Client: The target is a retrotransposon gag domain-containing protein from Austropuccinia psidii MF-1. Where does my nanobody sit on it?

Target: MFTLFGDPNEVRKAEKELDNLTMKESGHVLLYIADFRSLMSRIGYWGERAYIHFYGRGLASRLLNQLASHPGSFDTFQDLMDVTLESDTTYHERQKQNGGNQEKKPPATG

Starting nanobody: EVQLVESGGGQVETGGSLRLSCQASGSNTNFNVWAWFRQRPGKEREFVATIKRANLRTTYGSSVKGRFTISRDNAKSTVYLQMNSLKPEDTAVYYCYALKYNEDSWGQGTQVTVSS

Consultant: On a mostly helical surface, where target Leu30, Leu31 and Ala34 form a nonpolar patch amid charged residues such as Arg37, Glu86 and Glu93. All structures and binding effects here are computed, not measured. Numbering is sequential along each chain, rather than by an antibody scheme.

Client: Binder Val33 rests on target Leu30, and binder Leu99 on target Arg37. Could you tell me whether p.Val33Ile/p.Leu99Gly improves affinity?

Consultant: No, predicted affinity drops sharply, and no reliable pose emerges. Crowding at 33 or a looser CDR3 could be responsible. The starting design remains the current lead.

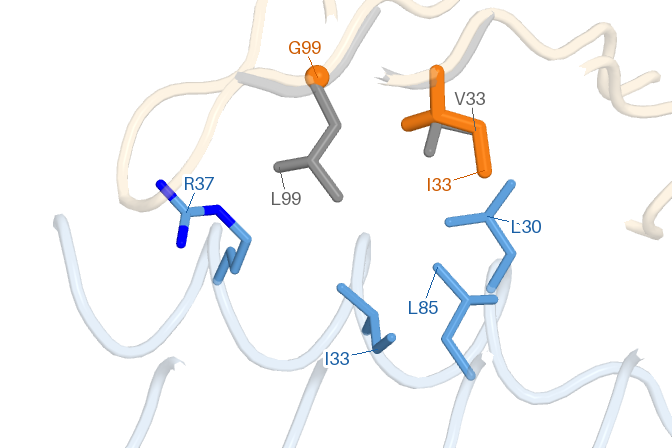
Binder p.Val33Ile/p.Leu99Gly overlaid on the earlier pose near target Leu30 and Arg37, with old side chains gray, new ones orange and target residues blue. These views use one predicted model apiece and draw its polar contacts as dashes; the discussion ignores those that don't recur across predictions.

Client: In CDR2, Leu56 has no stable contact and Thr59 touches target His92. Tell me if p.Leu56Gly/p.Thr59Ile compromises binding.

Consultant: It doesn't; it strengthens predicted binding. Gly56 makes no lasting contact, while Ile59 lies against target Thr89, His92 and Glu93. Its larger nonpolar surface probably helps, though the replacements come together. Both enter the current lead.

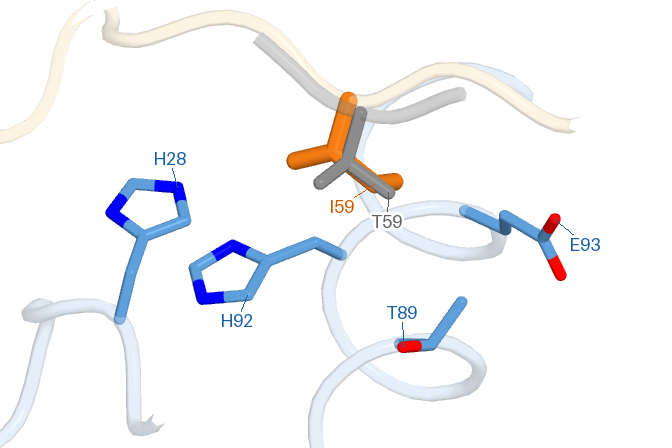
Binder p.Thr59Ile beside target Thr89, His92 and Glu93.

Client: Tyr97 in CDR3 covers target Leu30 and Ala34. Quick check on p.Tyr97Leu: gain, loss, or wash?

Consultant: A large predicted loss, with no dependable pose. Leucine is nonpolar too, so the patch seems to need the ring's breadth or shape.

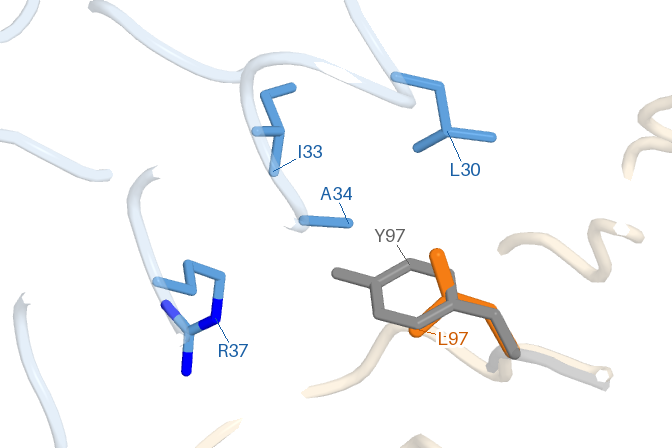
Binder p.Tyr97Leu overlaid on the earlier pose near target Leu30 and Ala34.

Client: Binder Arg57 forms salt bridges with target Glu86 and Glu93, and binder Tyr101 grazes target Gln78 and Met81. What's the effect of p.Arg57Ile/p.Tyr101Asp?

Consultant: Strongly negative in the prediction, leaving placement uncertain. Removing a positive charge and adding a negative one probably suits this acidic surface poorly.

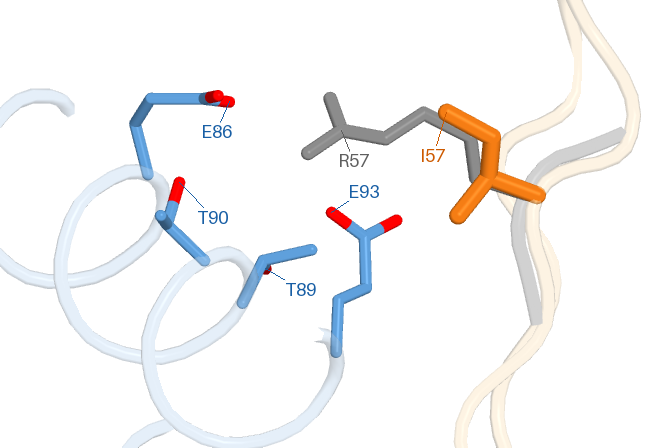
Binder p.Arg57Ile overlaid on the earlier pose near target Glu86 and Glu93.

Client: In CDR3, Asn102 has backbone hydrogen bonds with target Arg37 and Gln78, and Asp104 forms a salt bridge with that arginine. With p.Asn102Gln/p.Asp104Tyr, does the binder hold on any differently?

Consultant: Yes, its modelled hold weakens. Gln102 keeps the bond to target Arg37 but merely leans on Gln78. Tyr104 hydrogen-bonds to target Ser41 and the Arg37 backbone, which may not repay the lost charge pair.

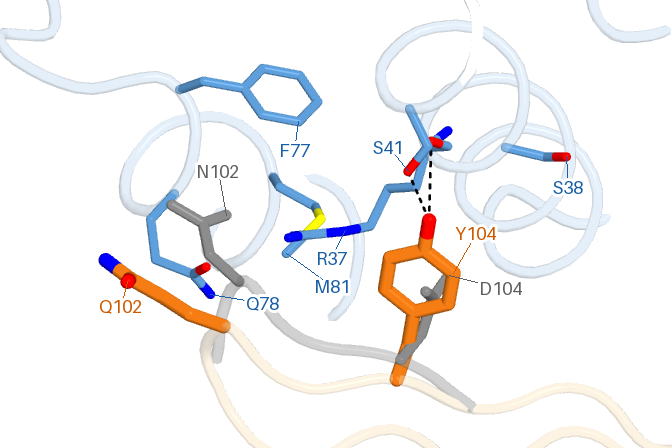
Binder p.Asn102Gln/p.Asp104Tyr beside target Arg37, Ser41 and Gln78.

Client: Does p.Asn102Ser, at that same backbone-bonded position, enhance binding?

Consultant: No, predicted binding is essentially unaltered. Serine keeps both backbone bonds, suggesting they don't require asparagine's side chain. The current lead retains Asn102.

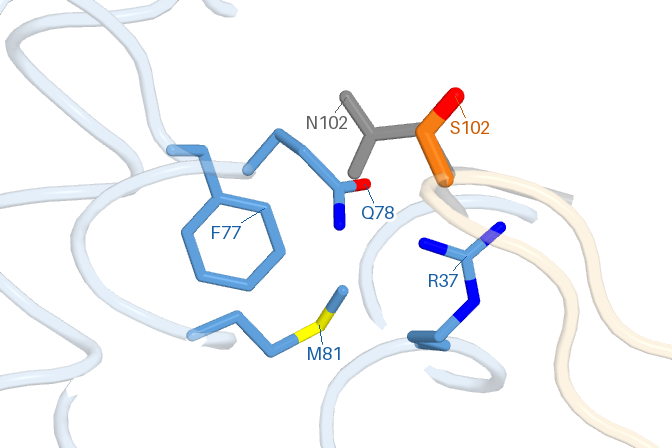
Binder p.Asn102Ser beside target Arg37 and Gln78.

Client: Could you say whether p.Tyr97Gly/p.Asn102Gln improves affinity? It changes the ring over target Leu30 and Ala34 along with that asparagine.

Consultant: No, computed affinity falls steeply, without a trustworthy pose. The earlier Gln102 design still docks, so losing the ring is the likelier cause.

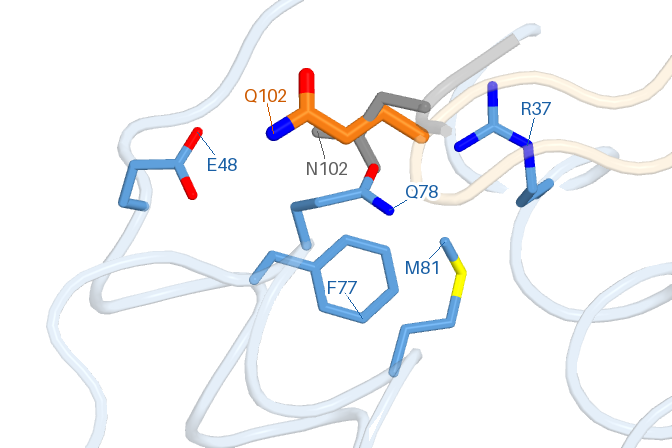
Binder p.Asn102Gln overlaid on the earlier pose near target Arg37 and Gln78.

Client: Binder Arg57 pairs with the target glutamates, and Ile59 meets target Thr89, His92 and Glu93. Tell me if p.Arg57Gly/p.Ile59Thr compromises binding.

Consultant: Yes, predicted binding suffers. Gly57 has no lasting contact, and Thr59 reaches only target His92. Lost salt bridges and thinner packing may both contribute.

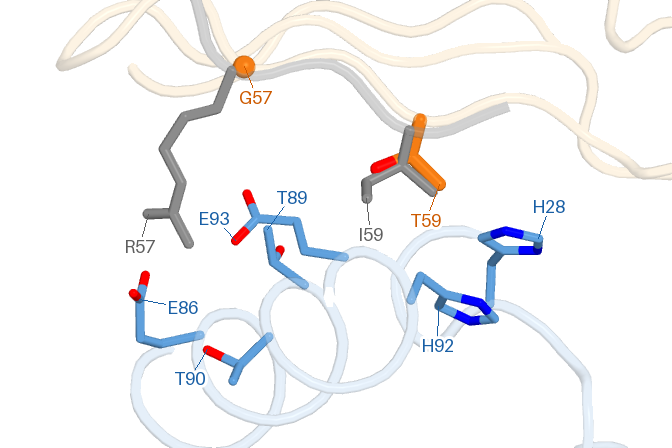
Binder p.Arg57Gly/p.Ile59Thr beside target Glu86, His92 and Glu93.

Client: Back at the ring over target Leu30 and Ala34, is p.Tyr97Arg a gain, loss, or wash?

Consultant: A heavy predicted loss, with no settled pose. Burying a charge against this nonpolar patch is probably costly.

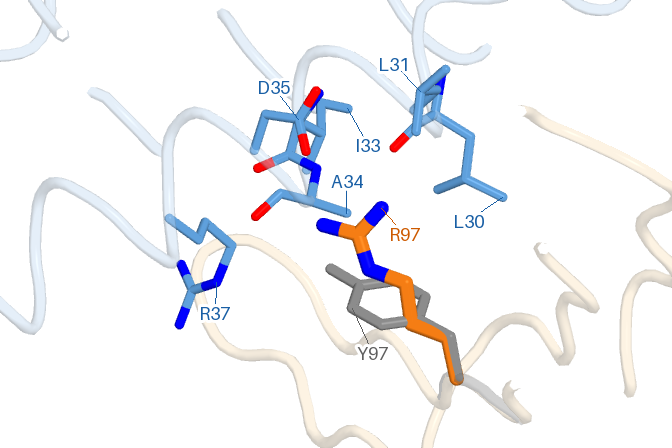
Binder p.Tyr97Arg overlaid on the earlier pose near target Leu30 and Ala34.

Client: Val33 in CDR1 touches target Leu30. What's the effect of p.Val33Pro?

Consultant: Negative, as modelled. Pro33 touches both Leu30 and Leu85 on the target, so the contacts don't explain it. Proline may constrain the loop unfavorably.

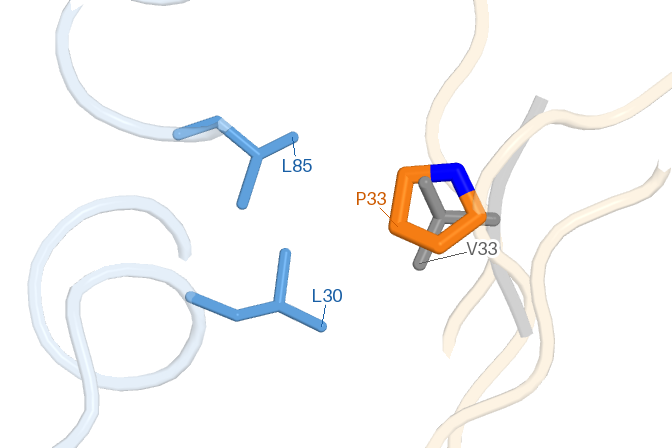
Binder p.Val33Pro beside target Leu30 and Leu85.

Client: If we swap in p.Arg57Val/p.Tyr97Phe, changing the target glutamates' partner and the ring on the nonpolar patch, does the hold change?

Consultant: Yes, it is predicted to loosen. Phe97 still covers target Leu30 and Ala34, while Val57 only rests against target Glu93. The missing salt bridges are the likelier cause, though tyrosine's hydroxyl could matter too.

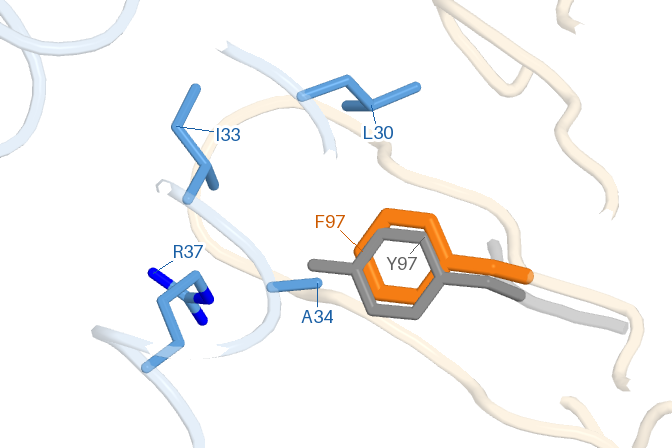
Binder p.Tyr97Phe beside target Leu30 and Ala34.

Client: Lys52 in CDR2 forms a salt bridge with target Glu86. Does p.Lys52Arg enhance binding?

Consultant: Yes, it enhances predicted binding. Arg52 keeps the bridge and adds a hydrogen bond to target Thr89, probably because its broad guanidinium group can serve both partners. It joins the current lead.

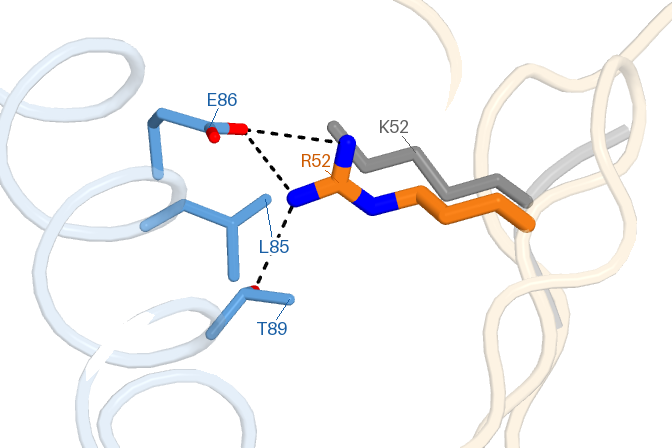
Binder p.Lys52Arg beside target Glu86 and Thr89.

Client: Binder Tyr97 sits on the nonpolar patch, and binder Glu103 brushes target Arg37. Could you tell me whether p.Tyr97Asp/p.Glu103Ile improves affinity?

Consultant: No, expected affinity plunges, and no convincing pose appears. A short, charged side chain at 97 probably fits the patch badly, though the effect of Ile103 isn't isolated.

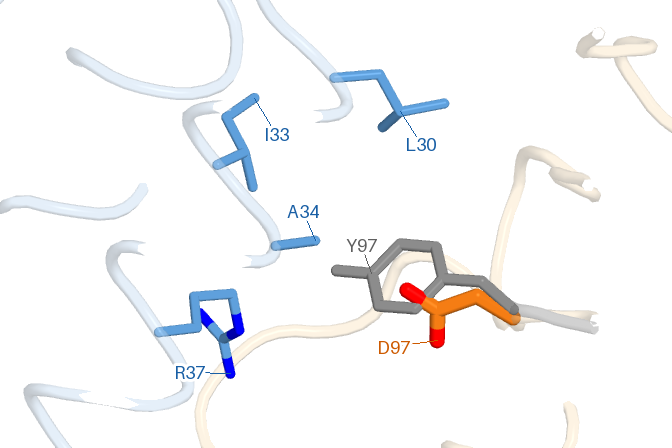
Binder p.Tyr97Asp overlaid on the earlier pose near target Leu30 and Ala34.

Client: Binder Arg52 engages target Glu86 and Thr89, and binder Asn102 bonds with target Arg37 and Gln78. Tell me if p.Arg52Asn/p.Asn102Lys compromises binding.

Consultant: Yes, modelled binding is compromised. Asn52 makes no stable contact, presumably being too short and uncharged. Lys102 keeps only the backbone bond with target Arg37, which may add to the cost.

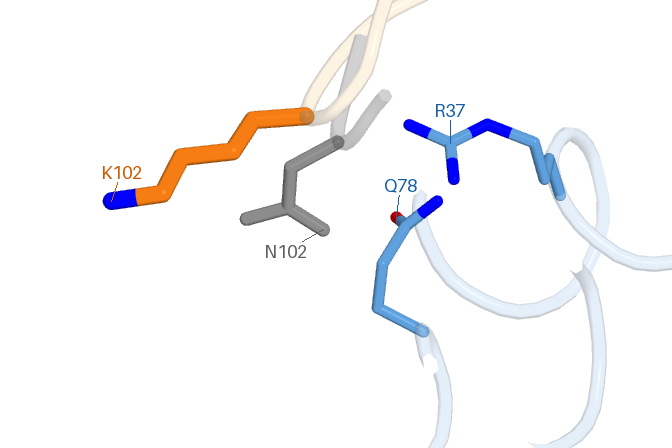
Binder p.Asn102Lys beside target Arg37 and Gln78.

Client: Ala35 in CDR1 just reaches target Leu30, and binder Ile59 lies against target His92 and Glu93. Gain, loss, or wash for p.Ala35Val/p.Ile59Tyr?

Consultant: A large computed loss. Val35 presses on target Leu30 and Tyr59 on target His28 and His92, but binder Tyr97 loses target Leu30 and binder Arg45 loses target Leu31. The added bulk may shift the whole fit.

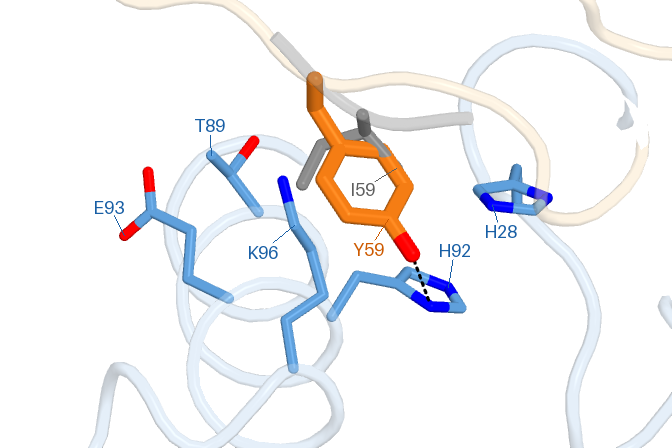
Binder p.Ile59Tyr beside target His28, His92 and Glu93.

Client: What's the effect of p.Arg52Asp/p.Asn102Ser, again replacing the partners of target Glu86 and Arg37?

Consultant: Strongly negative by prediction, with no credible pose. Ser102 alone is about neutral, which points to Asp52, probably repelled by target Glu86.

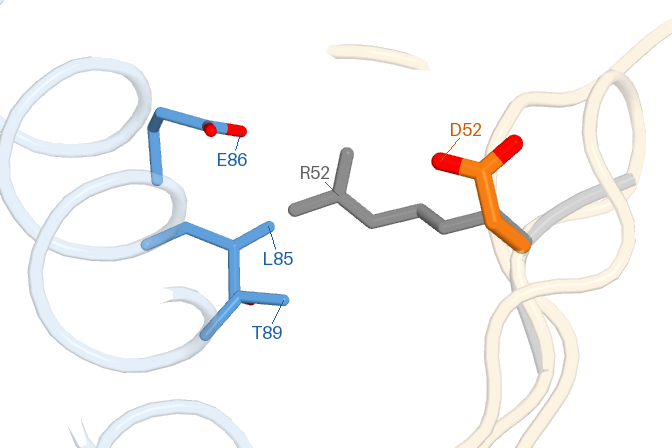
Binder p.Arg52Asp overlaid on the earlier pose near target Glu86 and Thr89.

Client: In CDR3, Lys100 has no stable partner, while Tyr101 meets target Gln78 through packing and a backbone hydrogen bond. Does p.Lys100Ser/p.Tyr101His hold on any differently?

Consultant: Yes, it is predicted to hold on better. Ser100 skims target Met81, while His101 nestles against target Gln78 and Asp79 and hydrogen-bonds to Asp82. A compact polar ring plausibly suits this acidic spot, though either replacement could contribute. Both enter the current lead.

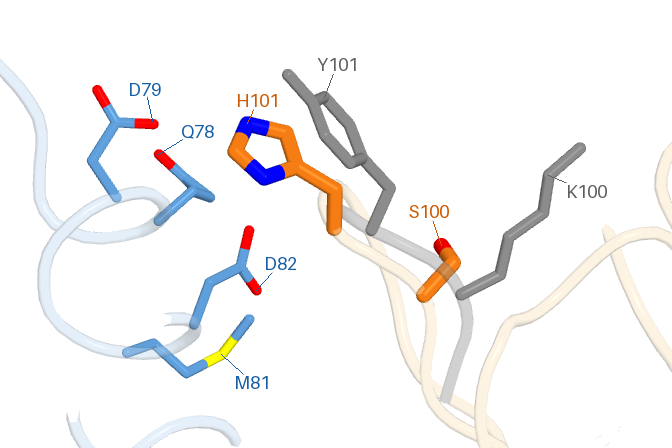
Binder p.Lys100Ser/p.Tyr101His beside target Gln78, Asp79, Met81 and Asp82.

Client: Does p.Arg52Ile/p.His101Tyr enhance binding? It replaces the residues bonded to target Glu86, Thr89 and Asp82.

Consultant: No, it reduces predicted binding. Ile52 finds no lasting partner, and Tyr101 touches only target Gln78. Losing polar bonds at both positions probably explains it.

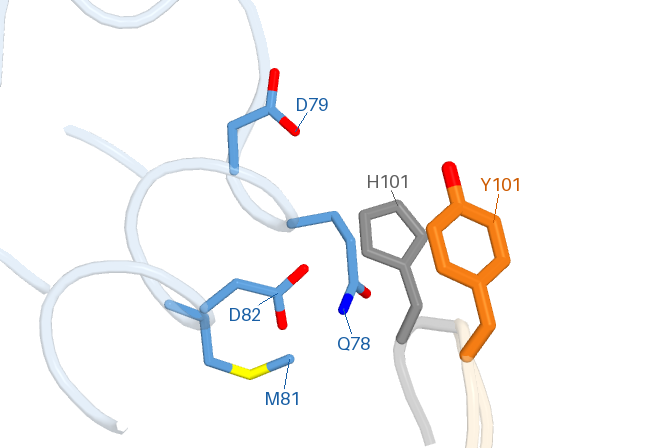
Binder p.His101Tyr beside target Gln78, Asp79 and Asp82.

Client: Binder Arg52 holds target Glu86 and Thr89, and binder Tyr97 now rests on target Ala34. Could you say whether p.Arg52Val/p.Tyr97Ile improves affinity?

Consultant: No, predicted affinity drops greatly, and the pose is unresolved. These branched side chains offer neither charge nor ring, and both losses probably matter.

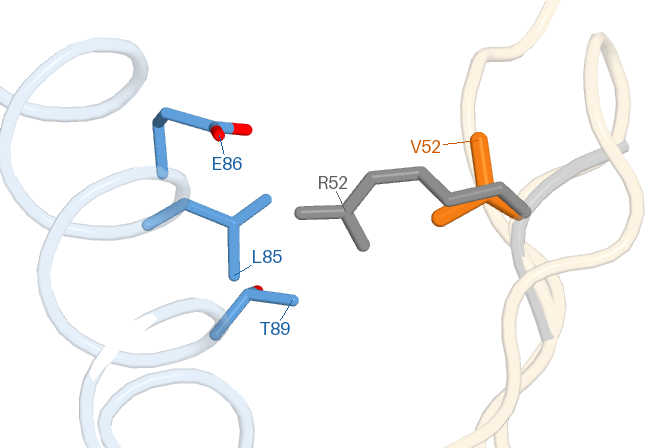
Binder p.Arg52Val overlaid on the earlier pose near target Glu86 and Thr89.

Client: Which design is best overall?

Consultant: The current lead, p.Lys52Arg/p.Leu56Gly/p.Thr59Ile/p.Lys100Ser/p.Tyr101His. It is predicted to bind far better than the start, with a confidently modelled interface.

Final nanobody: EVQLVESGGGQVETGGSLRLSCQASGSNTNFNVWAWFRQRPGKEREFVATIRRANGRTIYGSSVKGRFTISRDNAKSTVYLQMNSLKPEDTAVYYCYALSHNEDSWGQGTQVTVSS

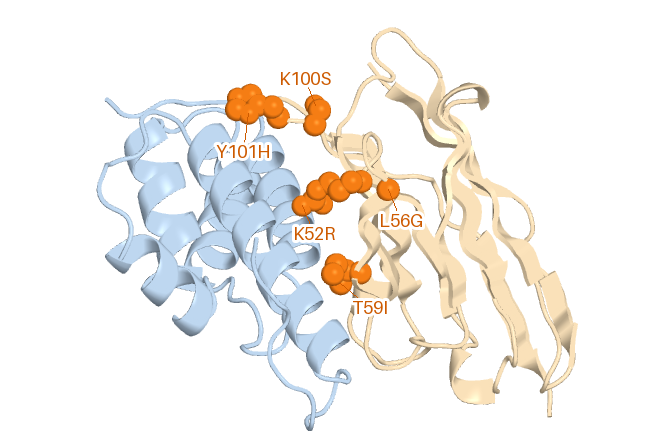
The whole final complex, with the target pale blue, the binder pale orange and side chains that differ from the start as orange spheres.

Client: What does this target want from a binder?

Consultant: The predictions favor an aromatic ring at binder position 97, covering the target's Leu30 and Ala34 patch alongside binder Phe37, Val33 and a small Ala35. In CDR2, they favor arginines at 52 and 57 facing target Glu86 and Glu93, with isoleucine at 59 against target His92. In CDR3, they favor Asp104 paired with target Arg37, and His101, accompanied by Ser100, reaching target Asp82. Binder position 102 accepts asparagine or serine. The preferences at 35, 57, 59, 100, 101 and 104 rest on combined replacements, so they are less certain.

On the binder, the predictions argue against nonaromatic residues at 97, neutral or acidic ones at 52, losing the charge at 57 or 104, proline at 33, and enlarging 35 and 59 together.